Engineer: The target is the ribbon-helix-helix domain-containing protein from Candidatus Paracaedibacteraceae: MSGIVKKSVDLFGHQTSVSMEKEFWAALDIIAKKDKKSIRQIILDVDTKRLQEGSVYNLSGSLRVHILEYILSECGPDEKNWNSFEKKYDTIF
The starting nanobody, numbered sequentially along its chain, is: QVQLVESGGGLVQPGGSLRLSCAASGFSVSQAVMYWVRQAPGKGPEWLSHMNRYTGTKKYTDSVKGRFTISRDNAKNTLYLQMNSLKPDDTAVYYCVALIVLGSITWYWGQGTQVTVSS

In silico complex, binder last:
């Protein structure tokens, strides 16, 4: 019924459940292909980083933040501040 | 208070090398997507390279790939750009840039450091 897709991932001998909207799974697959990494390796990298920095987000939330950050980073800075970035995308939306 | 301070620019002959540094304060470089961007006279900003903070993946624009290397030293809270085989076309102001997504979506820019490649 929902667009939420739950997948089980083995992280160093522990089965961990990841729940994300199917659009985020699709985005993660695109990212994995572009960066020539497996989805599992990206999930492991994000889980490791979130734990090292004491993130308040669970693994699924951290993955959504990673996907958002990746997309924003691929847009890159075209001007010196966020306001210029927002103006650029305000015209599109 | 976030600050980024670039150093290491200067005048160098074609074929030479320089290493740029960017000292960060107010955040850890490991908490941000870190970039090098340059702006040549009369041109808009050109993205050169960035590092993903989760995976450590490094990306480069084609014009610098194989010649420039981005790196960071988390203990010194410093980002680097090693520039080899410099060409006159590399003459520009070089900026350190940080994208911080956690908490807010905010871009921070340094003041820039001049690199001049000339005989």
């Amino acid at each position: 019924m929902s667009g939420i897709v739950k997948k089980s991932v083995d992280l160093f001998g522990h089965q961990t459940s990841v729940s994300m909207e199917k659009e985020f799974w699709a985005a993660l697959d695109i990212i994995a292909k572009k960066d020539k990494k497996s989805i599992r390796q990206i999930i492991l990298d994000v889980d490791t980083k979130r734990l090292q920095e004491g993130s308040v987000y669970n693994l699924s939330g951290s993955l959504r933040v990673h996907i958002l950050e990746y997309i924003l980073s691929e847009c890159g800075p075209d001007e010196k501040n966020w306001n210029s970035f927002e103006k650029k995308y305000d015209t599109i939306f | 208070q976030v600050q980024l301070v670039e150093s290491g620019g200067g005048l160098v002959q074609p074929g030479g090398s320089l290493r740029l540094s960017c000292a960060a304060s107010g955040f850890s470089v490991s908490q941000a997507v870190m970039y090098w961007v340059r702006q040549a006279p009369g041109k808009g900003p050109e993205w050169l390279s960035h590092m993903n903070r989760y995976t450590g993946t490094k990306k480069y624009t084609d014009s610098v790939k194989g010649r420039f290397t981005i790196s960071r030293d988390n203990a010194k809270n410093t980002l680097y750009l090693q520039m080899n085989s410099l060409k006159p076309d590399d003459t520009a102001v070089y900026y350190c840039v940080a994208l911080i997504v956690l908490g807010s979506i905010t871009w921070y820019w340094g003041q820039g450091t001049q690199v001049t490649v000339s005989s």

Analyst: All structures and binding effects here are computed predictions, not experimental measurements.

Engineer: Suppose someone swaps T57->K + L102->N into the binder. Is that an upgrade?

Analyst: No, more of a predicted wash, so the starting design remains the incumbent. In CDR2, K57 hydrogen-bonds to the backbone of target D35, which threonine only grazed. In CDR3, N102 gives up leucine's contact with target Y57. Gain and loss may cancel.

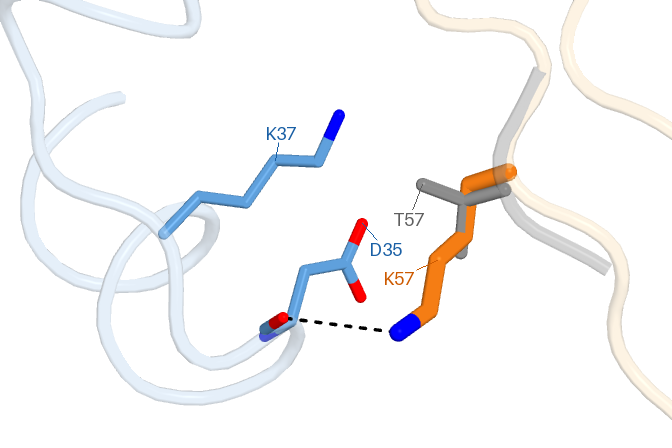
T57->K beside target D35 and K37, with the old side chain gray, the new one orange and target residues blue. In every panel, a dashed line is a polar contact in that particular model; the discussion ignores those that don't recur across predictions.

Engineer: Does Y54->F + L99->K + I105->N hurt or help?

Analyst: It hurts predicted binding, and no reliable pose emerges. Binder L99 and I105 both rested against target L72, so polar replacements plausibly suit that hydrophobic spot poorly, though Y54 also loses its hydroxyl.

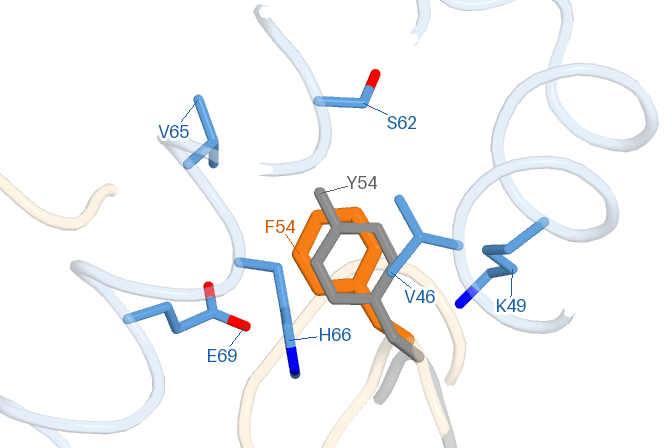
Y54->F with target V46, K49, H66 and E69.

Engineer: Does L102->S + G103->L + T106->E damage the interface?

Analyst: No, predicted binding holds, and the incumbent stays. None of these new CDR3 residues steadily touches the target. Leucine's contact with target Y57 goes again, suggesting it is dispensable.

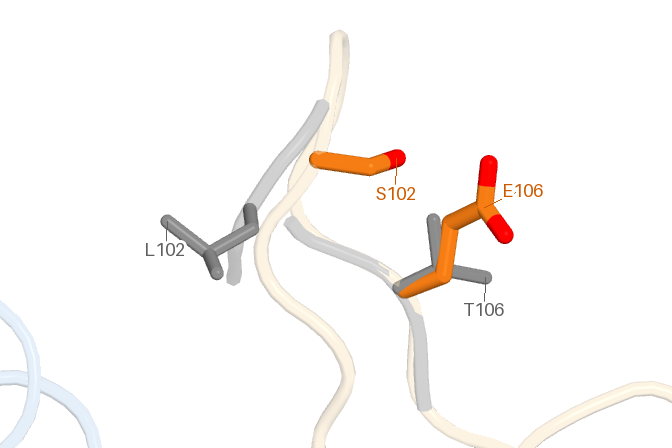
L102->S + T106->E, with the old binder laid onto the new pose and no target residue close enough to draw.

Engineer: Say we engineer in V33->L + L102->F + W107->P. Gain, loss or no real change?

Analyst: A predicted loss, with the placement uncertain. Binder V33 lay against target E69 and S73, and W107 covered target G76, P77 and W82. Proline removes that broad ring and constrains the backbone, a possible cause among three changes.

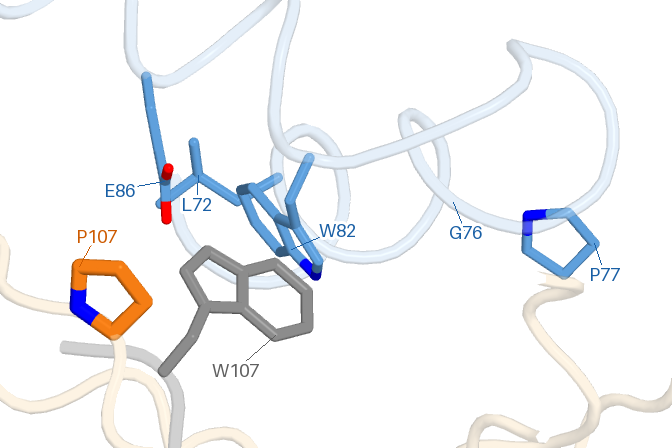
W107->P with target G76, P77 and W82.

Engineer: What is the binding consequence of L99->G + L102->Q?

Analyst: Reduced binding is predicted, without a dependable pose. Since position 102 has tolerated polar residues, suspicion falls on G99, which has no side chain to cover target L72.

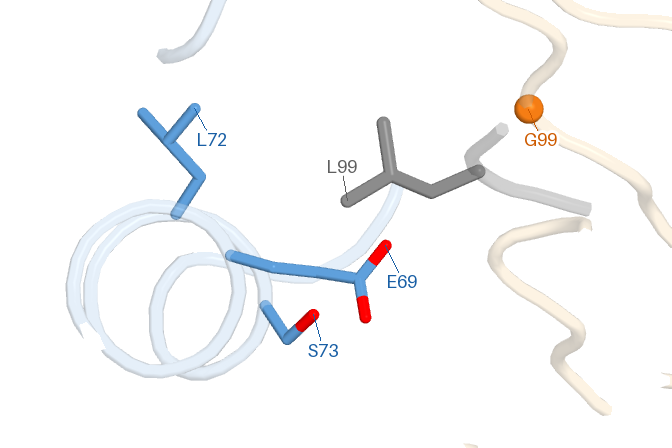
L99->G with target E69, L72 and S73.

Engineer: Which way does affinity move with Y54->W + T57->D + L102->G?

Analyst: Upward in the prediction, making this the incumbent. Binder W54 keeps tyrosine's contacts with target V46, K49 and H66, adds R50, S62 and V65, and hydrogen-bonds to E69. The larger ring seems to fill this helical surface better. Binder D57 forms a salt bridge with target K37, despite sitting near the like-charged D35, while G102 makes no steady contact. The credit cannot be divided.

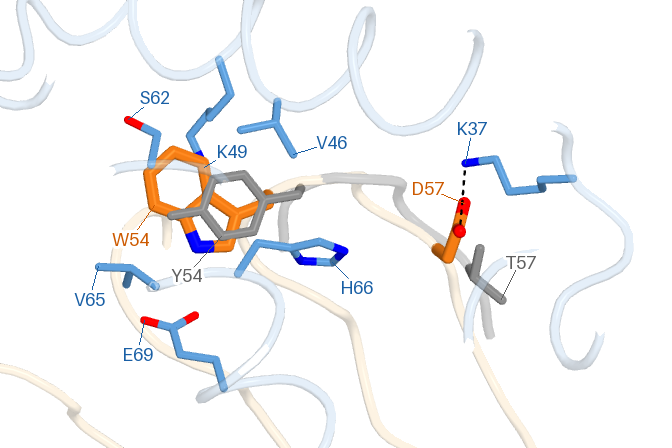
Y54->W + T57->D with target K37, V46, K49, V65, H66 and E69.

Engineer: Would H50->Y + R53->Y + W54->Q be an upgrade?

Analyst: No, a large predicted downgrade. Binder Y50 gains a hydrogen bond to target E74, but Y53 loses arginine's salt bridges to target E53 and E69. Q54 keeps only target H66 and the E69 hydrogen bond. Polar links apparently cannot replace tryptophan's broad packing.

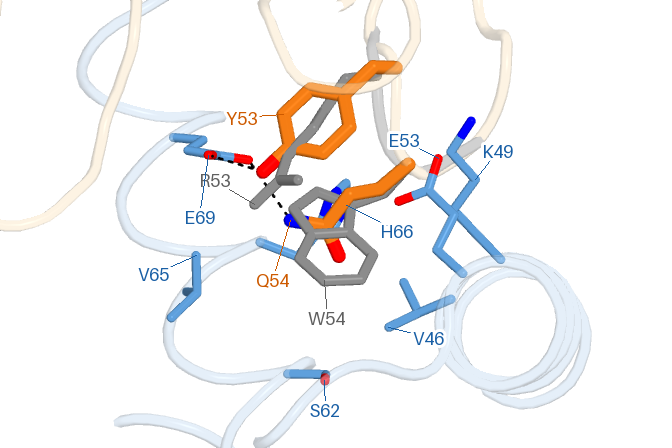
W54->Q + R53->Y with target V46, K49, E53, H66 and E69.

Engineer: Does V101->F + W107->M help or hurt?

Analyst: It hurts, by prediction. Binder F101 reaches target L72, while M107 trades target G76 and P77 for W82. The pose shifts, binder L99 and I105 leave L72, and binder Y35 loses its hydrogen bond to target S73. The phenylalanine may displace useful packing.

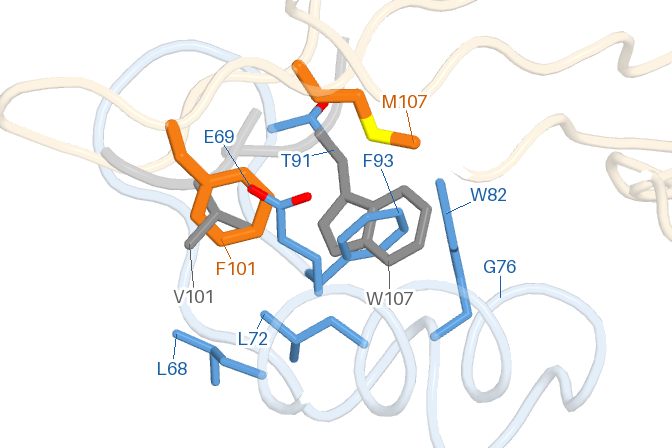
W107->M + V101->F with target E69, L72, G76 and W82.

Engineer: Is L99->W + V101->G damaging?

Analyst: Yes, predicted binding suffers. Binder W99 spans target E69 and L72, but G101 abandons E69 and binder I105 loses L72. One bulky residue seems a poor substitute for several fitted aliphatic ones.

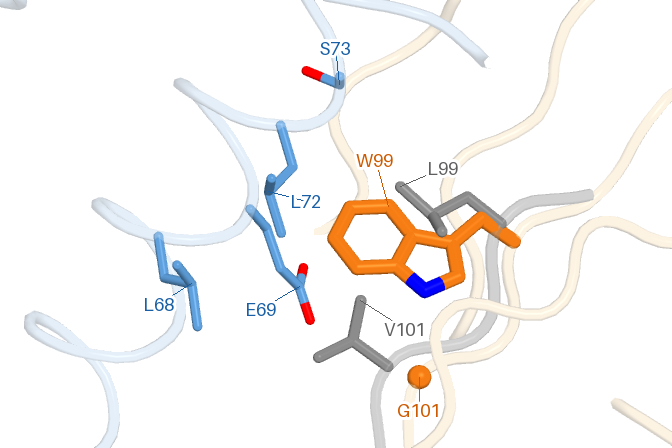
L99->W + V101->G with target L68, E69, L72 and S73.

Engineer: Gain, loss or no real change with N52->D + R53->N?

Analyst: A predicted gain, and the new incumbent. Binder D52, like asparagine, only brushes target H66 and Y70. N53 surrenders arginine's salt bridges but hydrogen-bonds to both target K49 and E69. A neutral amide can donate and accept, which may suit a site between opposite charges. Binder W54 loses its E69 hydrogen bond, so that bond looks optional.

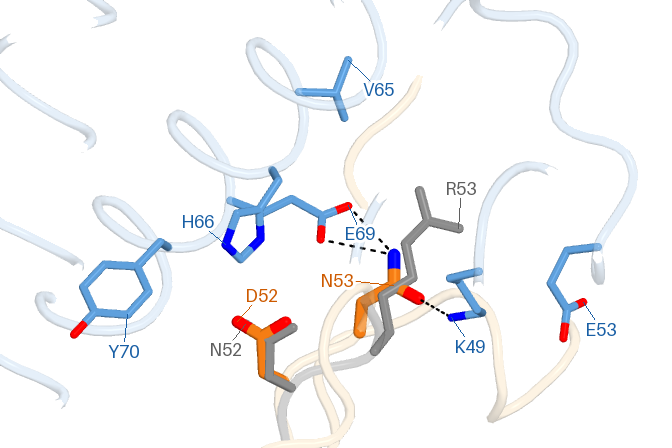
R53->N + N52->D with target K49, E53, H66, E69 and Y70.

Engineer: How would you summarise N53->R + K58->I + S104->T?

Analyst: Predicted binding is unaltered, so the incumbent stands. Binder R53 recovers salt bridges with target E53 and E69 but brings positive charge near target K49. Binder positions 58 and 104 make no steady contact. This cautions against crediting the previous gain to N53 alone.

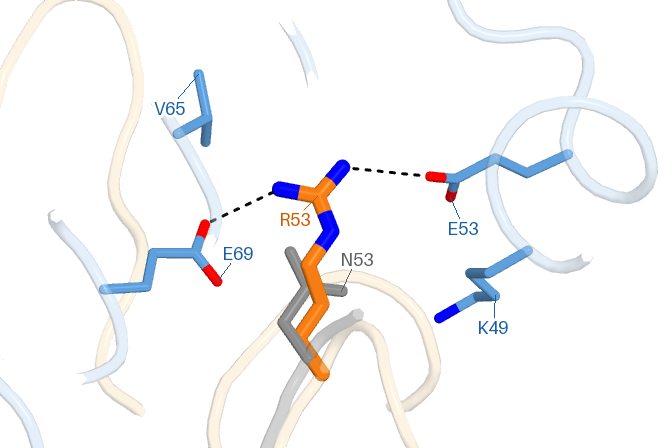
N53->R with target K49, E53, V65 and E69.

Engineer: Where does affinity go with S30->R + L99->I?

Analyst: Sharply downward, as modelled. In CDR1, R30 adds a salt bridge to target E53. But binder I99 scarcely reaches target L72, whereas leucine packed against both L72 and S73. Branching nearer the backbone may spoil that fit, though the arginine could also contribute.

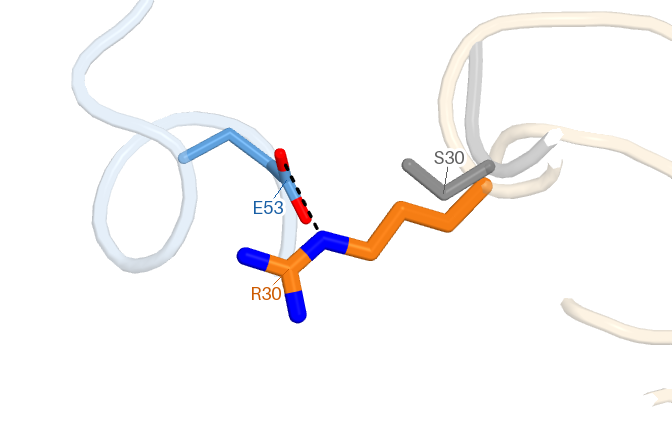
S30->R with target E53.

Engineer: Suppose we swap in D52->L + S104->T. An upgrade?

Analyst: Yes, a predicted upgrade, and it becomes the incumbent. Binder L52 packs against target Y70, which aspartate only skimmed, and leucine suits an aromatic neighbour. T104 still makes no steady contact, so L52 is the likelier contributor.

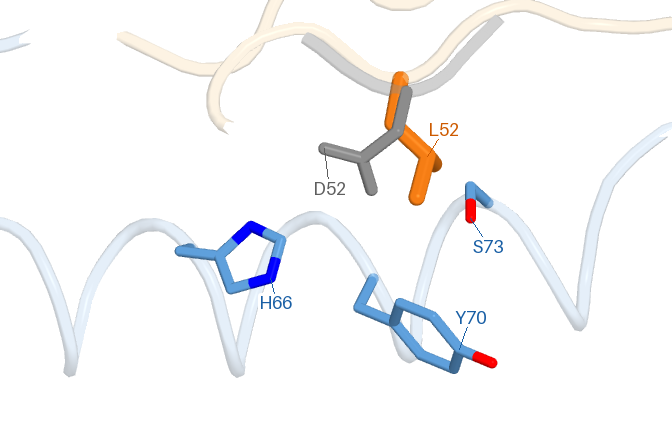
D52->L with target H66, Y70 and S73.

Engineer: Does Y35->G + N53->R hurt or help?

Analyst: Neither, in the prediction, and the incumbent is kept. Binder G35 loses tyrosine's packing and hydrogen bond at target S73, but framework W47 takes over the bond and contacts target G76 and P77, perhaps compensating. Binder R53 forms a salt bridge with target E69.

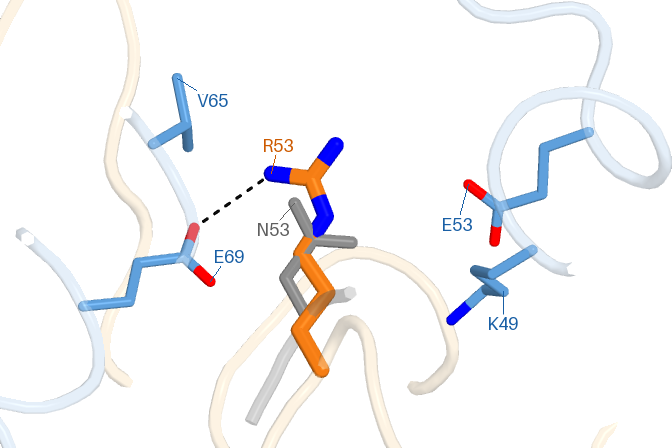
N53->R with target K49, E53, V65 and E69.

Engineer: Does Q31->A + H50->R + V101->N damage the interface?

Analyst: Yes, predicted binding suffers badly, and no trustworthy pose remains. Binder Q31 and H50 had only marginal contacts, while V101 lay against target E69. Crowding by arginine or loss of valine's packing is conceivable, but the contacts cannot settle it.

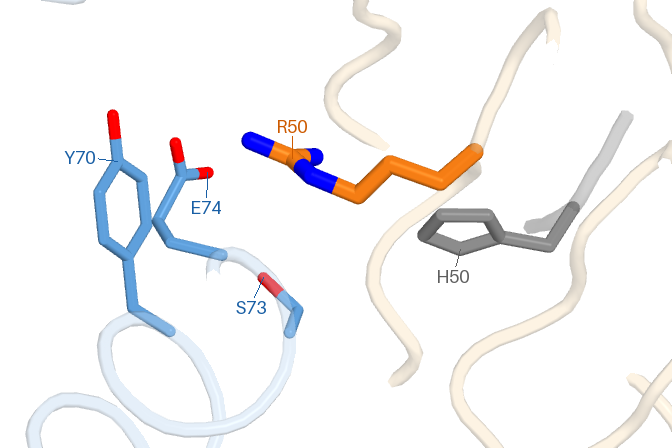
H50->R with target Y70, S73 and E74.

Engineer: Say we introduce W54->F + W107->F. Gain, loss or no real change?

Analyst: A large predicted loss. Binder F107 retains target G76 and P77, but F54 lets go of target K49 and R50 while picking up E69. The pose shifts, and binder K59 loses its salt bridge to target E74. The smaller rings may seat the binder less well.

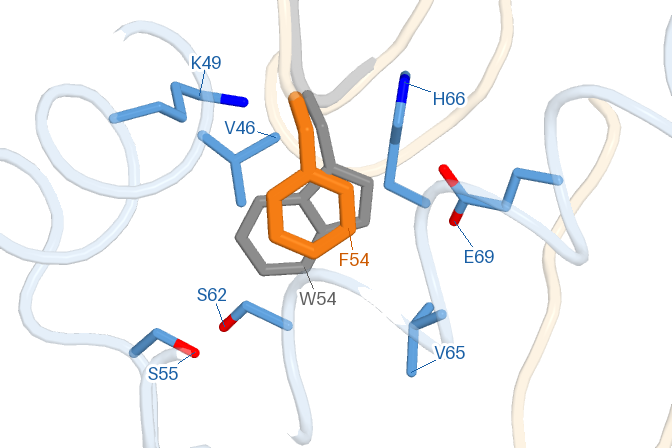
W54->F with target V46, K49, S62, V65, H66 and E69.

Engineer: What is the consequence of L52->D + N53->R + W54->F?

Analyst: Reduced predicted binding, with a shifted pose. Binder D52 gives up packing on target Y70, and F54 loses target R50 and S62. Binder R53's salt bridges to target E53 and E69 apparently do not make up the difference.

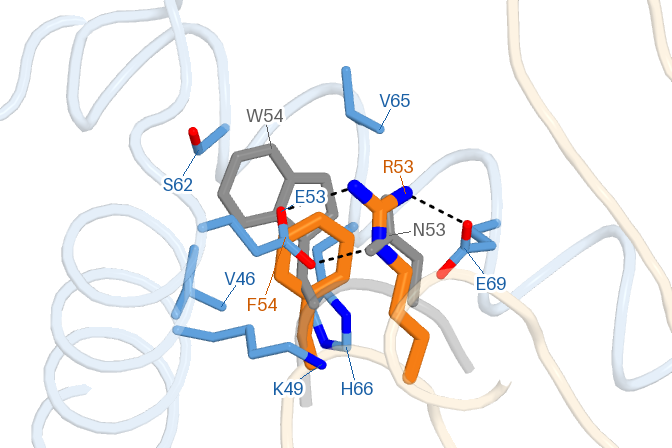
W54->F + N53->R with target V46, K49, E53, S62, H66 and E69.

Engineer: Which direction does affinity take with N53->K + W54->E + K59->F?

Analyst: Steeply downward in the prediction, with no credible pose. The binder's E54 puts a charge where tryptophan covered target V46 and V65. F59 cannot reproduce lysine's salt bridges to target D35 and E74 or its hydrogen bond to Y70, and K53 may repel target K49. Any of these could matter.

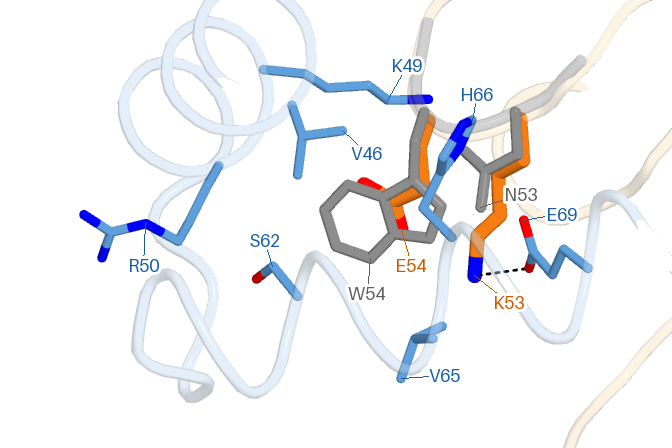
W54->E + N53->K with target V46, K49, R50, H66 and E69.

Engineer: Which design is best overall?

Analyst: The one carrying N52->L + R53->N + Y54->W + T57->D + L102->G + S104->T. Its predicted binding is far better than the start's, with moderate confidence in the interface: QVQLVESGGGLVQPGGSLRLSCAASGFSVSQAVMYWVRQAPGKGPEWLSHMLNWTGDKKYTDSVKGRFTISRDNAKNTLYLQMNSLKPDDTAVYYCVALIVGGTITWYWGQGTQVTVSS

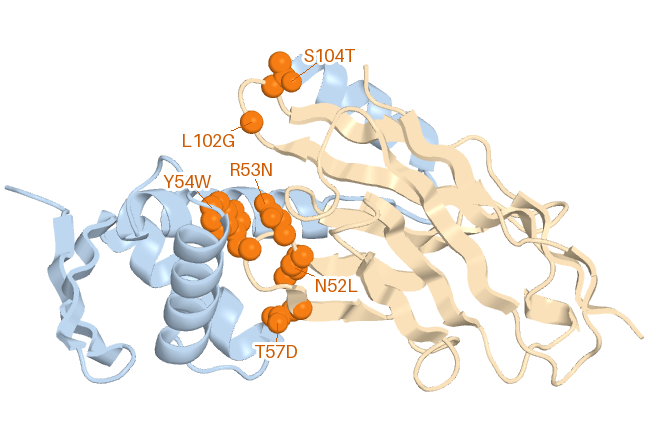
The final complex, with the target pale blue, the binder pale orange and changed side chains as orange spheres.

Engineer: What does this target want from a binder?

Analyst: The predictions favor tryptophan at binder position 54, spread across target V46, K49, R50, S62, V65 and H66, with leucine at 52 against target Y70. Binder position 53 accepts asparagine or arginine near target E69, while the retained K59 and new D57 pair with opposite charges on the target.

In CDR3, they favor keeping L99 and I105 against target L72, V101 against E69, and W107 over G76 and P77. Binder positions 102 to 104 appear tolerant. Avoid shrinking W54, replacing L99, or trading fitted packing for an extra salt bridge. Because every variant combines mutations, these preferences remain inferences.